# A minibinder for a radical SAM protein, mutant by mutant

A leucine on one of the target's helices sits at the heart of this binding site, with polar and charged residues close by. The target is a radical SAM core domain-containing protein, and its partner is a helical minibinder of 74 residues.

Target sequence: MNIYHITYSPVSKTACLYFRGCNFACKGCVRRKESQDIHLKEAFAQPGTSVRFLTLMEVMRRLNKVEVQNAVFMGGEPTIDPKLPDLAKLIHKELGANNILLTNGFILPPLEHVDEACLSLKALDNCLHLDFTGKSNHKTLENFVKYYRSIKLRSESILIPGYIDCEEIEKIARFIADVNPNIPYRIDGYIPVPGASWRRPTSEEVDKAVNVARRHLTNVSCLKGSEGLQGEVVKIF

Starting binder: MREEIKSILRKVGSENSATRFFKRVAERLDDDIDLDFLVSALFVMLHRRYGIPIEELRKMSPEERVELAKRKLS

Structure prediction before any mutation:
């Protein structure tokens, strides 16, 4: 497995499984600067690499030590790991937990044992999408429809002032609405990382983006990016 | 316009200073590549290599971007 890090939240009974590697090369990706869960007290302390990956059985052994109600597949891009469907199946079979996939949507894996996906739509303008991620958005947009038909789907985008801004957010919202206006959409305020030049949006800028998205979608929420990190997690790998 | 964009991207991707992104784009130019990808890659080249603001590039047609790239590379 390409899993290099696992955290557990006792309050929500949620295990976050961090996959190494991504098929996108997003500018300002937090995983290039911090490989660990940002809610850990030691996060951002040192640039670190985990050189150790777990086998499927080692992952299951560690998850069996805690009560897992939710398993979140995240980190880089979990869908590039060919064993992801097998892990999702074992989690269903042995733990009975809810499997949640965070993905950029470029790959559509077998979803039989995935209960929900959160698909990150980076930009609808392909010039911007290519600049931001290094990939065309065509496969992601096609797969968005296929994810929607297959499992429970929500979506999210990052608001980056002067770059991926309200005009782009509205284009994304219109695309989602053409599929189904009730698909939940969350707008995340950009969080600056070392080496990236973009600034944090203001609360007002996030609110404006939410308002333009609500012209097309019935369920819009946000994270303003200025909030303190919430929730306590413990490292289990 | 397709062949003009390919010629520009091939030149940029062959430079010793070319980023990995532009080297990989150049490797794909002999394939059956979507025109929208080629137009988008030209946009990225103009922005990254010459610092042209995104807002200015978005006001240009793809043809205007090709002519701008030719002037910049000449």
């Amino acid at each position: 497995m390409n899993i290099y890090h696992i955290t557990y939240s006792p309050v929500s009974k949620t295990a976050c499984l961090y996959f190494r590697g991504c098929n996108f090369a997003c500018k300002g990706c937090v995983r290039r600067k911090e490989s660990q869960d940002i809610h850990l007290k030691e996060a951002f302390a040192q640039p670190g690499t985990s050189v150790r990956f777990l086998t499927l059985m080692e992952v299951m052994r560690r998850l069996n030590k805690v009560e897992v109600q939710n398993a979140v597949f995240m980190g880089g891009e979990p869908t590039i790991d060919p064993k992801l469907p097998d892990l999702a199946k074992l989690i269903h079979k042995e733990l009975g937990a809810n499997n949640i996939l965070l993905t950029n949507g470029f790959i559509l894996p077998p979803l039989e044992h995935v209960d929900e996906a959160c698909l990150s739509l980076k930009a609808l303008d392909n010039c911007l999408h290519l600049d931001f991620t290094g990939k065309s958005n065509h496969k992601t947009l096609e797969n968005f429809v296929k994810y929607y038909r297959s499992i429970k789907l929500r979506s999210e985008s990052i608001l980056i002032p002067g770059y991926i801004d309200c005009e782009e957010i509205e284009k994304i919202a219109r695309f989602i609405a053409d599929v189904n206006p009730n698909i939940p959409y969350r707008i995340d305020g950009y969080i600056p990382v070392p080496g990236a030049s973009w600034r944090r949006p203001t609360s007002e800028e996030v609110d404006k983006a939410v308002n333009v998205a609500r012209r097309h979608l019935t369920n819009v929420s946000c994270l303003k990016g200025s909030e303190g990190l919430q929730g306590e997690v413990v490292k289990i790998f | 316009m397709r062949e003009e964009i390919k010629s520009i991207l091939r030149k940029v991707g062959s430079e010793n200073s070319a980023t990995r992104f532009f080297k990989r784009v150049a490797e794909r130019l002999d394939d059956d590549i979507d025109l929208d990808f080629l137009v988008s890659a030209l946009f990225v080249m103009l922005h990254r290599r010459y610092g042209i603001p995104i807002e200015e590039l978005r006001k240009m047609s793809p043809e205007e971007r090709v002519e701008l790239a030719k002037r910049k590379l000449s």

That leucine is the target's Leu130, and the binder initially meets it with Phe21 from helix 2 and Phe37, Ser40 and Val44 from helix 3. Every structure and every effect described here is computed, not measured. Each mutant is compared with the working design, the best one up to that point.

## Ile54Val

Q: Is Ile54Val predicted to be enhancing, neutral or detrimental for affinity?

A: Enhancing. On binder helix 4, both isoleucine and the shorter valine rest against the target's Leu128 and Tyr163. The new contact comes from the binder's Arg58, which now reaches Leu128, so trimming the side chain may let the helix settle more snugly. Val54 enters the working design.

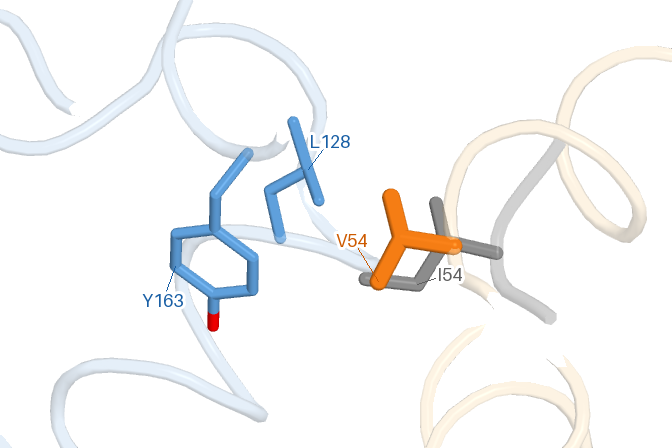
Ile54Val beside target Leu128 and Tyr163, with the old side chain gray, the new one orange and target residues blue. Only one of the repeated predictions is pictured each time, with dashes for its possible hydrogen bonds; only those that persist from model to model count as bonds in the text.

## Ser40Trp

Q: Does predicted binding drop with Ser40Trp?

A: Yes, steeply. The binder's Ser40 lies against target Cys127 and Leu130, hydrogen bonding to Asn126 and the Cys127 backbone. With tryptophan, the binder cannot be placed reliably, probably because the bulky rings do not fit such close quarters. Serine stays.

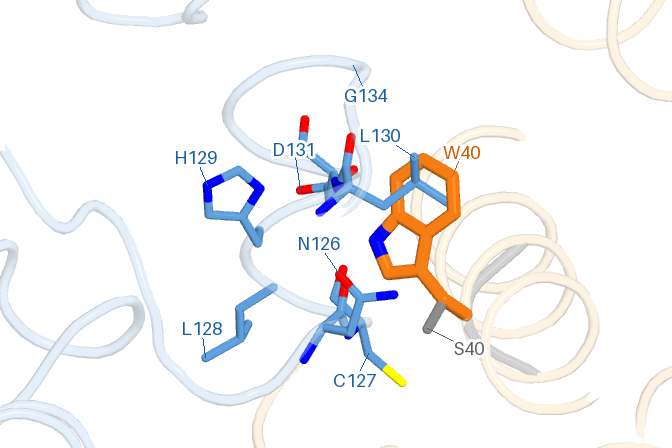
Ser40Trp overlaid on the earlier pose, near target Asn126, Cys127 and Leu130.

## Phe21Glu and Lys72Tyr

Q: Does the mutant with Phe21Glu and Lys72Tyr lose predicted affinity?

A: Yes, a great deal. The binder's Phe21 normally covers target Leu130 and Gly134, while its Lys72, on helix 5, makes no lasting contact. The mutant has no convincing bound arrangement. A charge beside leucine is the likelier culprit, though the two effects cannot be separated. Neither replacement is kept.

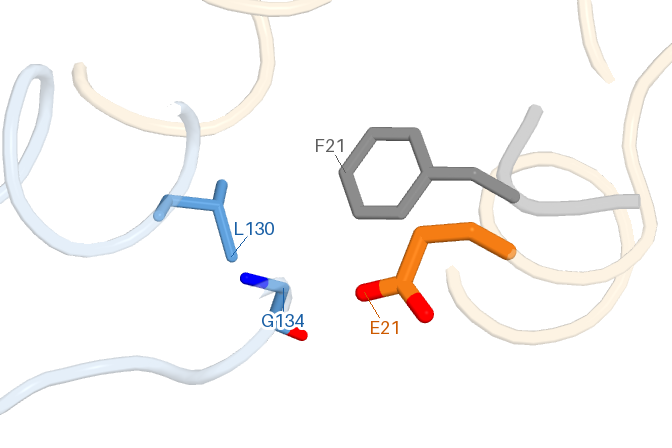
Phe21Glu with target Leu130 and Gly134.

## Phe37Ala

Q: What is the net effect on binding when the working design takes Phe37Ala?

A: A large predicted loss. The binder's Phe37 ring leans on target Leu130, and with alanine the docking becomes uncertain. A methyl group presumably gives up that contact while offering nothing in return. The mutant is set aside.

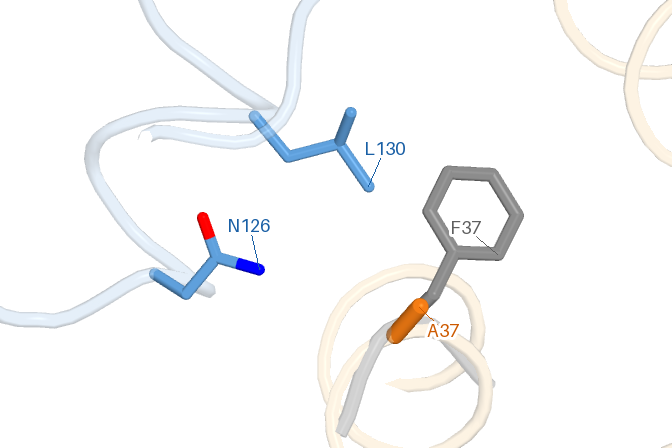
Phe37Ala overlaid on the earlier pose, with target Asn126 and Leu130.

## Phe21Trp and Arg58Ser

Q: What consequence do Phe21Trp and Arg58Ser have for binding?

A: Modelled binding becomes much weaker. Arg58, on binder helix 4, forms salt bridges with target Asp125 and Glu168 and touches Leu128. Short, neutral serine cannot supply those bridges, and tryptophan may crowd Phe21's spot over target Leu130 and Gly134. Either could explain why no clear complex emerges, and both are dropped.

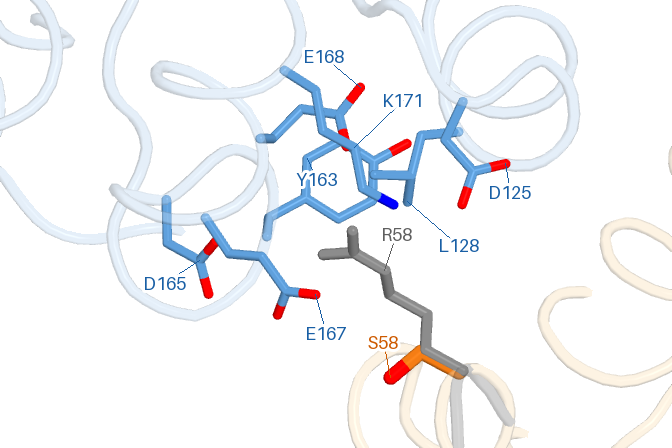
Arg58Ser overlaid on the earlier pose, near target Asp125, Leu128, Glu168 and Lys171.

## Arg48Met

Q: Is the predicted effect of Arg48Met on affinity enhancing, neutral or detrimental?

A: Strongly detrimental. Arg48, on binder helix 3, makes a salt bridge to target Asp131 and hydrogen bonds to its backbone. Methionine removes a positive charge near the target's Lys27, yet leaves the binder without a dependable position. The hold on Asp131 seems to outweigh any repulsion, and arginine remains.

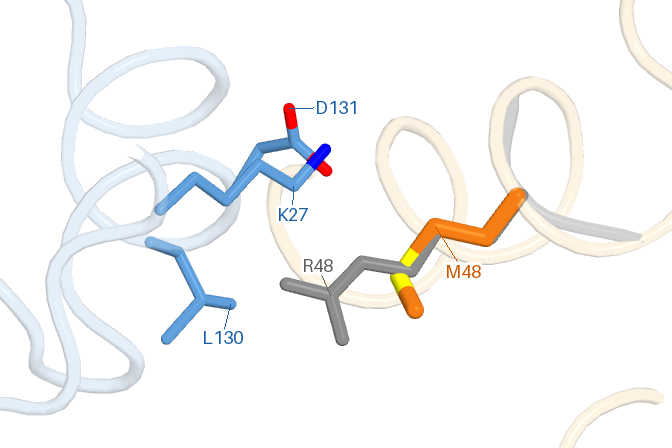
Arg48Met overlaid on the earlier pose, with target Lys27, Leu130 and Asp131.

## Phe37Asp

Q: Does predicted binding drop with Phe37Asp?

A: No, it climbs. Binder position 37 trades its hydrophobic contact with target Leu130 for hydrogen bonds to Asn126 and Ser136. The binder's Asp34 also comes against target His138, and its Ser40 against Asn126. Unlike alanine, aspartate appears to repay the loss of the ring by engaging the leucine's polar neighbors. Asp37 joins Val54 in the working design.

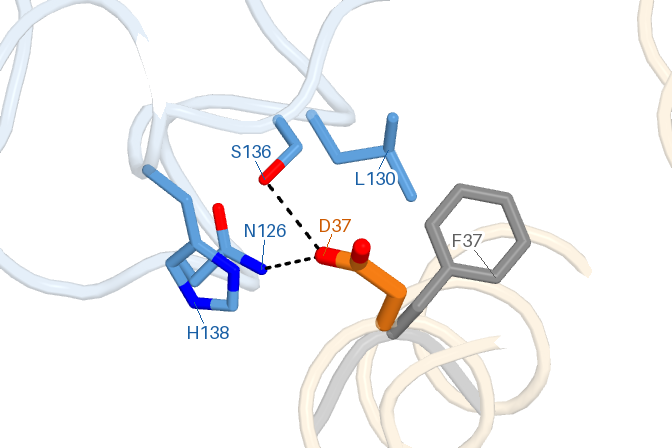
Phe37Asp among target Asn126, Leu130, Ser136 and His138.

## Phe21Val and Val54Tyr

Q: Does the mutant with Phe21Val and Val54Tyr lose affinity?

A: Yes, predicted affinity falls sharply. Valine may be too short to reach target Leu130 and Gly134 as Phe21 does, and tyrosine too large for Val54's place against target Tyr163. With no trustworthy structure for the pair, the blame stays unassigned. Neither goes forward.

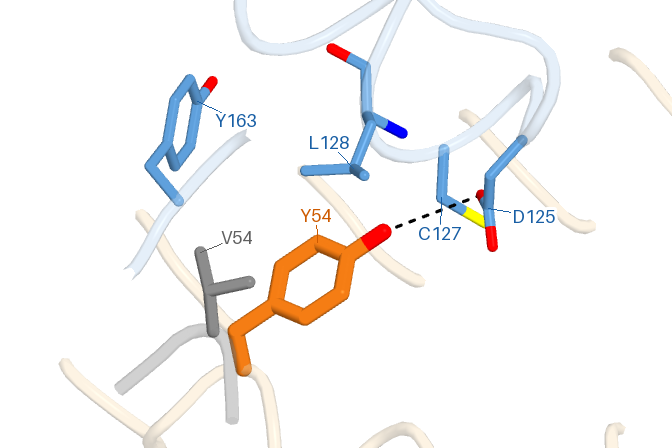
Val54Tyr with target Asp125, Cys127, Leu128 and Tyr163.

## Arg48Met with Asp37 in place

Q: What is the net effect of Arg48Met on binding now that the working design carries Asp37?

A: A heavy predicted loss. Arginine's links to target Asp131 disappear, and the binder adopts a different pose, with Met48 against target Val179 and Pro181. This suggests that the charge pair helps fix where the binder sits. Arg48 is retained.

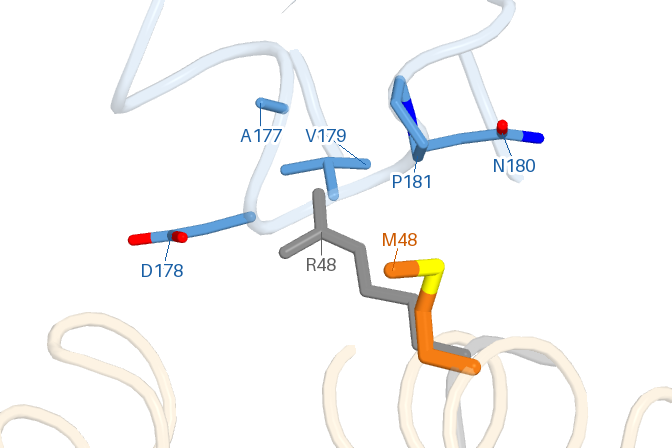
Arg48Met near target Val179 and Pro181, with the old binder overlaid on the mutant's pose.

## Phe21Met and Phe43Tyr

Q: What do Phe21Met and Phe43Tyr do to binding?

A: Computed binding becomes far weaker. Flexible methionine replaces the flat ring over target Leu130 and Gly134, while Phe43, which meets target Cys127 from helix 3, gains a hydroxyl that may lack a partner. The mutant's placement is too doubtful to show which matters. Both are discarded.

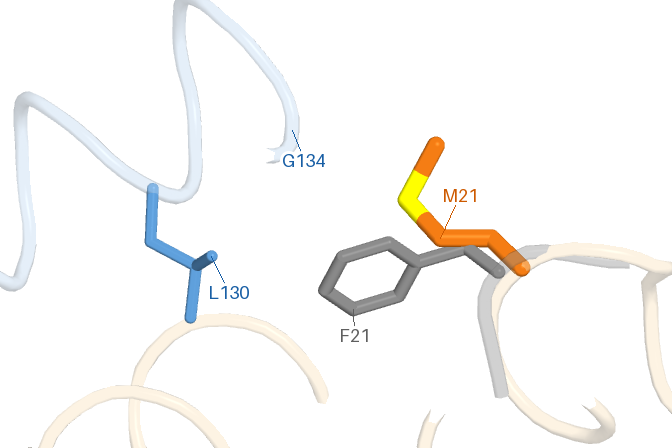
Phe21Met overlaid on the earlier pose, with target Leu130 and Gly134.

## Ala41Asn and Val44Ala

Q: Are Ala41Asn and Val44Ala together enhancing, neutral or detrimental for predicted affinity?

A: Severely detrimental. On binder helix 3, Ala41 only grazes target Leu130, whereas Val44 presses against Leu130 and Asp131. The mutant finds no well-defined binding mode, perhaps because alanine leaves a gap, or because asparagine pushes a polar group toward the leucine. The working design is unchanged.

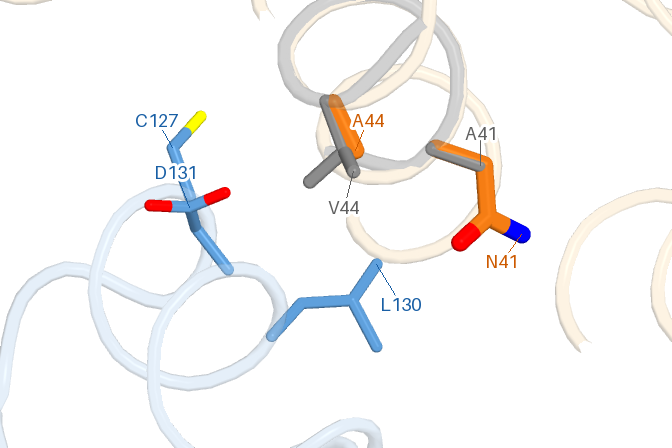
Val44Ala and Ala41Asn overlaid on the earlier pose, with target Cys127, Leu130 and Asp131.

## Val54Leu and Arg58Asn

Q: Does predicted binding drop with Val54Leu and Arg58Asn?

A: Yes, by a wide margin. Asparagine cannot reproduce Arg58's salt bridges to target Asp125 and Glu168, and leucine changes the shape offered to target Tyr163. No reliable complex results. Losing the charge would fit the earlier Arg58Ser mutant too, but both carry a second replacement. Val54 and Arg58 stay.

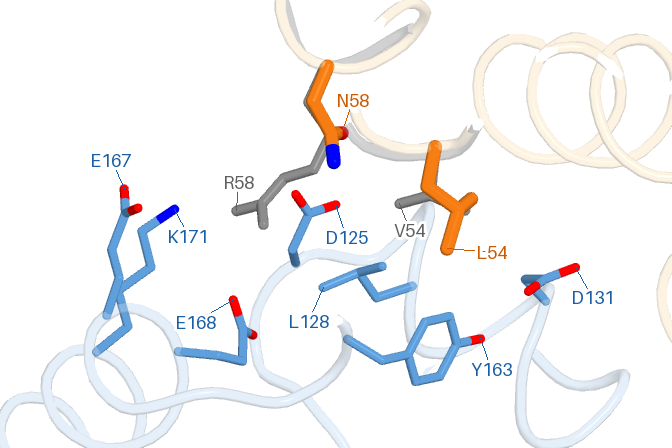
Arg58Asn and Val54Leu overlaid on the earlier pose, near target Asp125, Tyr163 and Glu168.

## Ser40Val

Q: Does the Ser40Val mutant lose affinity for the target?

A: Yes, the predicted loss is large. The binder's Ser40 nestles against target Asn126, Cys127 and Leu130, and with valine the binder's position is unresolved. Valine lacks the hydroxyl that bonds to Asn126 and the Cys127 backbone, but it also branches right beside the helix, so crowding is plausible, as with tryptophan. It is not adopted.

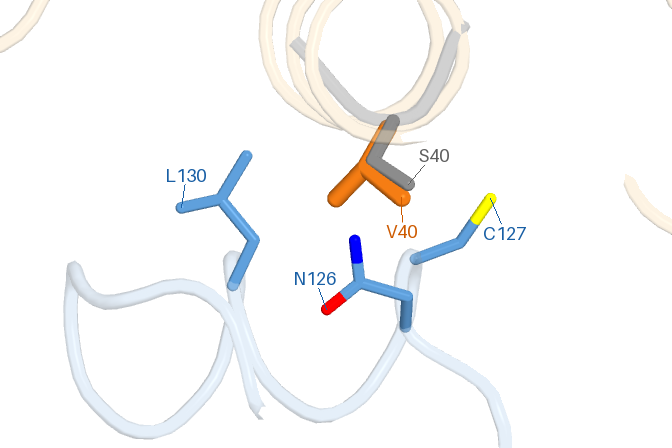
Ser40Val overlaid on the earlier pose, with target Asn126, Cys127 and Leu130.

## Val25Ile and Ser40Ala

Q: What is the net effect on binding when the working design takes Val25Ile and Ser40Ala?

A: A predicted gain. Ala40 gives up serine's hydrogen bonds but still fits against target Asn126, Cys127 and Leu130, suggesting that small size matters more here than the hydroxyl. Position 25, on binder helix 2, has no consistent target contact before or after. The contacts do not explain the gain, and neither replacement can claim it alone. Both are kept.

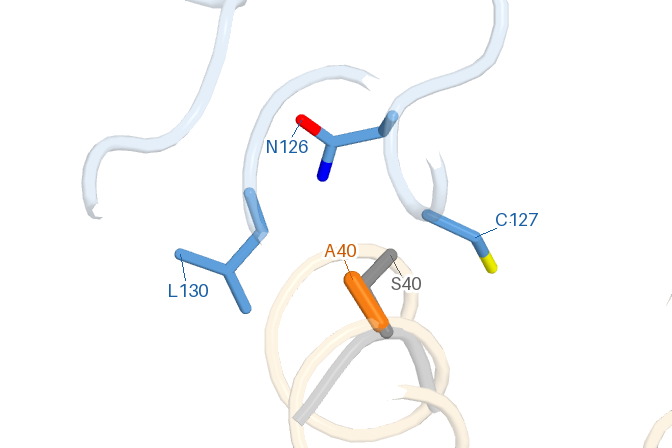
Ser40Ala with target Asn126, Cys127 and Leu130.

## Asp36Ala

Q: What consequence does Asp36Ala have for binding?

A: Binding is predicted to become much weaker. Asp36, on binder helix 3, hydrogen bonds to target Asn126 and His138 and lies against the histidine. Alanine manages only a backbone hydrogen bond to Asn126, and the binder's Asp34 loses touch with His138 too. The carboxylate probably secures this edge of the interface, and Asp36 stays.

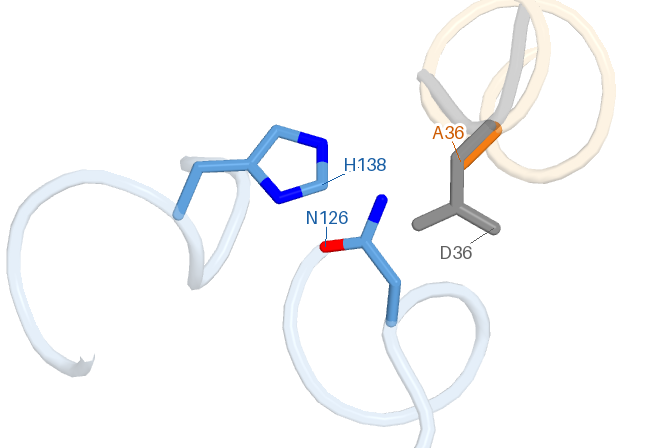
Asp36Ala with target Asn126 and His138.

## The final design

The best design carries Val25Ile, Phe37Asp, Ser40Ala and Ile54Val. It is predicted to bind far better than the starting binder, and its interface is modelled with confidence.

Final sequence: MREEIKSILRKVGSENSATRFFKRIAERLDDDIDLDDLVAALFVMLHRRYGIPVEELRKMSPEERVELAKRKLS

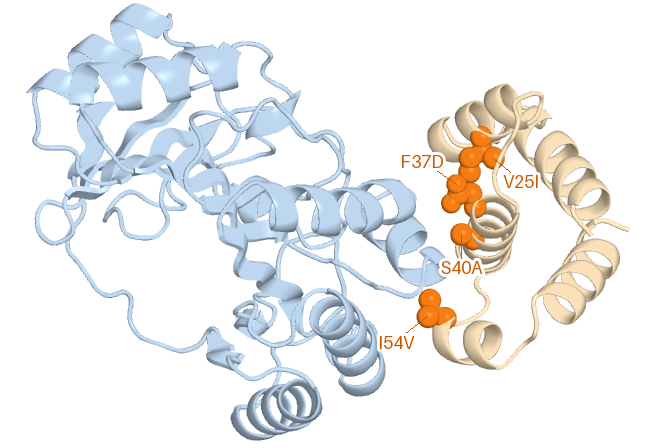
The final complex, with the target pale blue, the binder pale orange and the side chains that differ from the start as orange spheres.

## What this target wants

The predictions favor a binder whose helix 3 lies close against target Cys127 and Leu130. Binder position 40 needs a very small side chain, alanine or serine, since even valine fares badly. Around it, Phe21, Phe43 and Val44 supply hydrophobic contact. They look worth preserving, although each is changed only alongside another replacement.

On either side of that patch, the predictions favor polar partners. The binder's Asp36 and Asp37 hydrogen bond to the rim formed by target Asn126, Ser136 and His138, while its Arg48 pairs with target Asp131. On helix 4, a compact valine at 54 suits target Tyr163, and Arg58 complements target Glu168, though the case for that arginine rests on double mutants.

The clearest things to avoid are bulk at binder position 40, alanine at 36 or 37, and trading the charge at 48 for methionine. In these predictions a hydrophobic contact at the rim can be given up, provided that well-placed hydrogen bonds take over from it.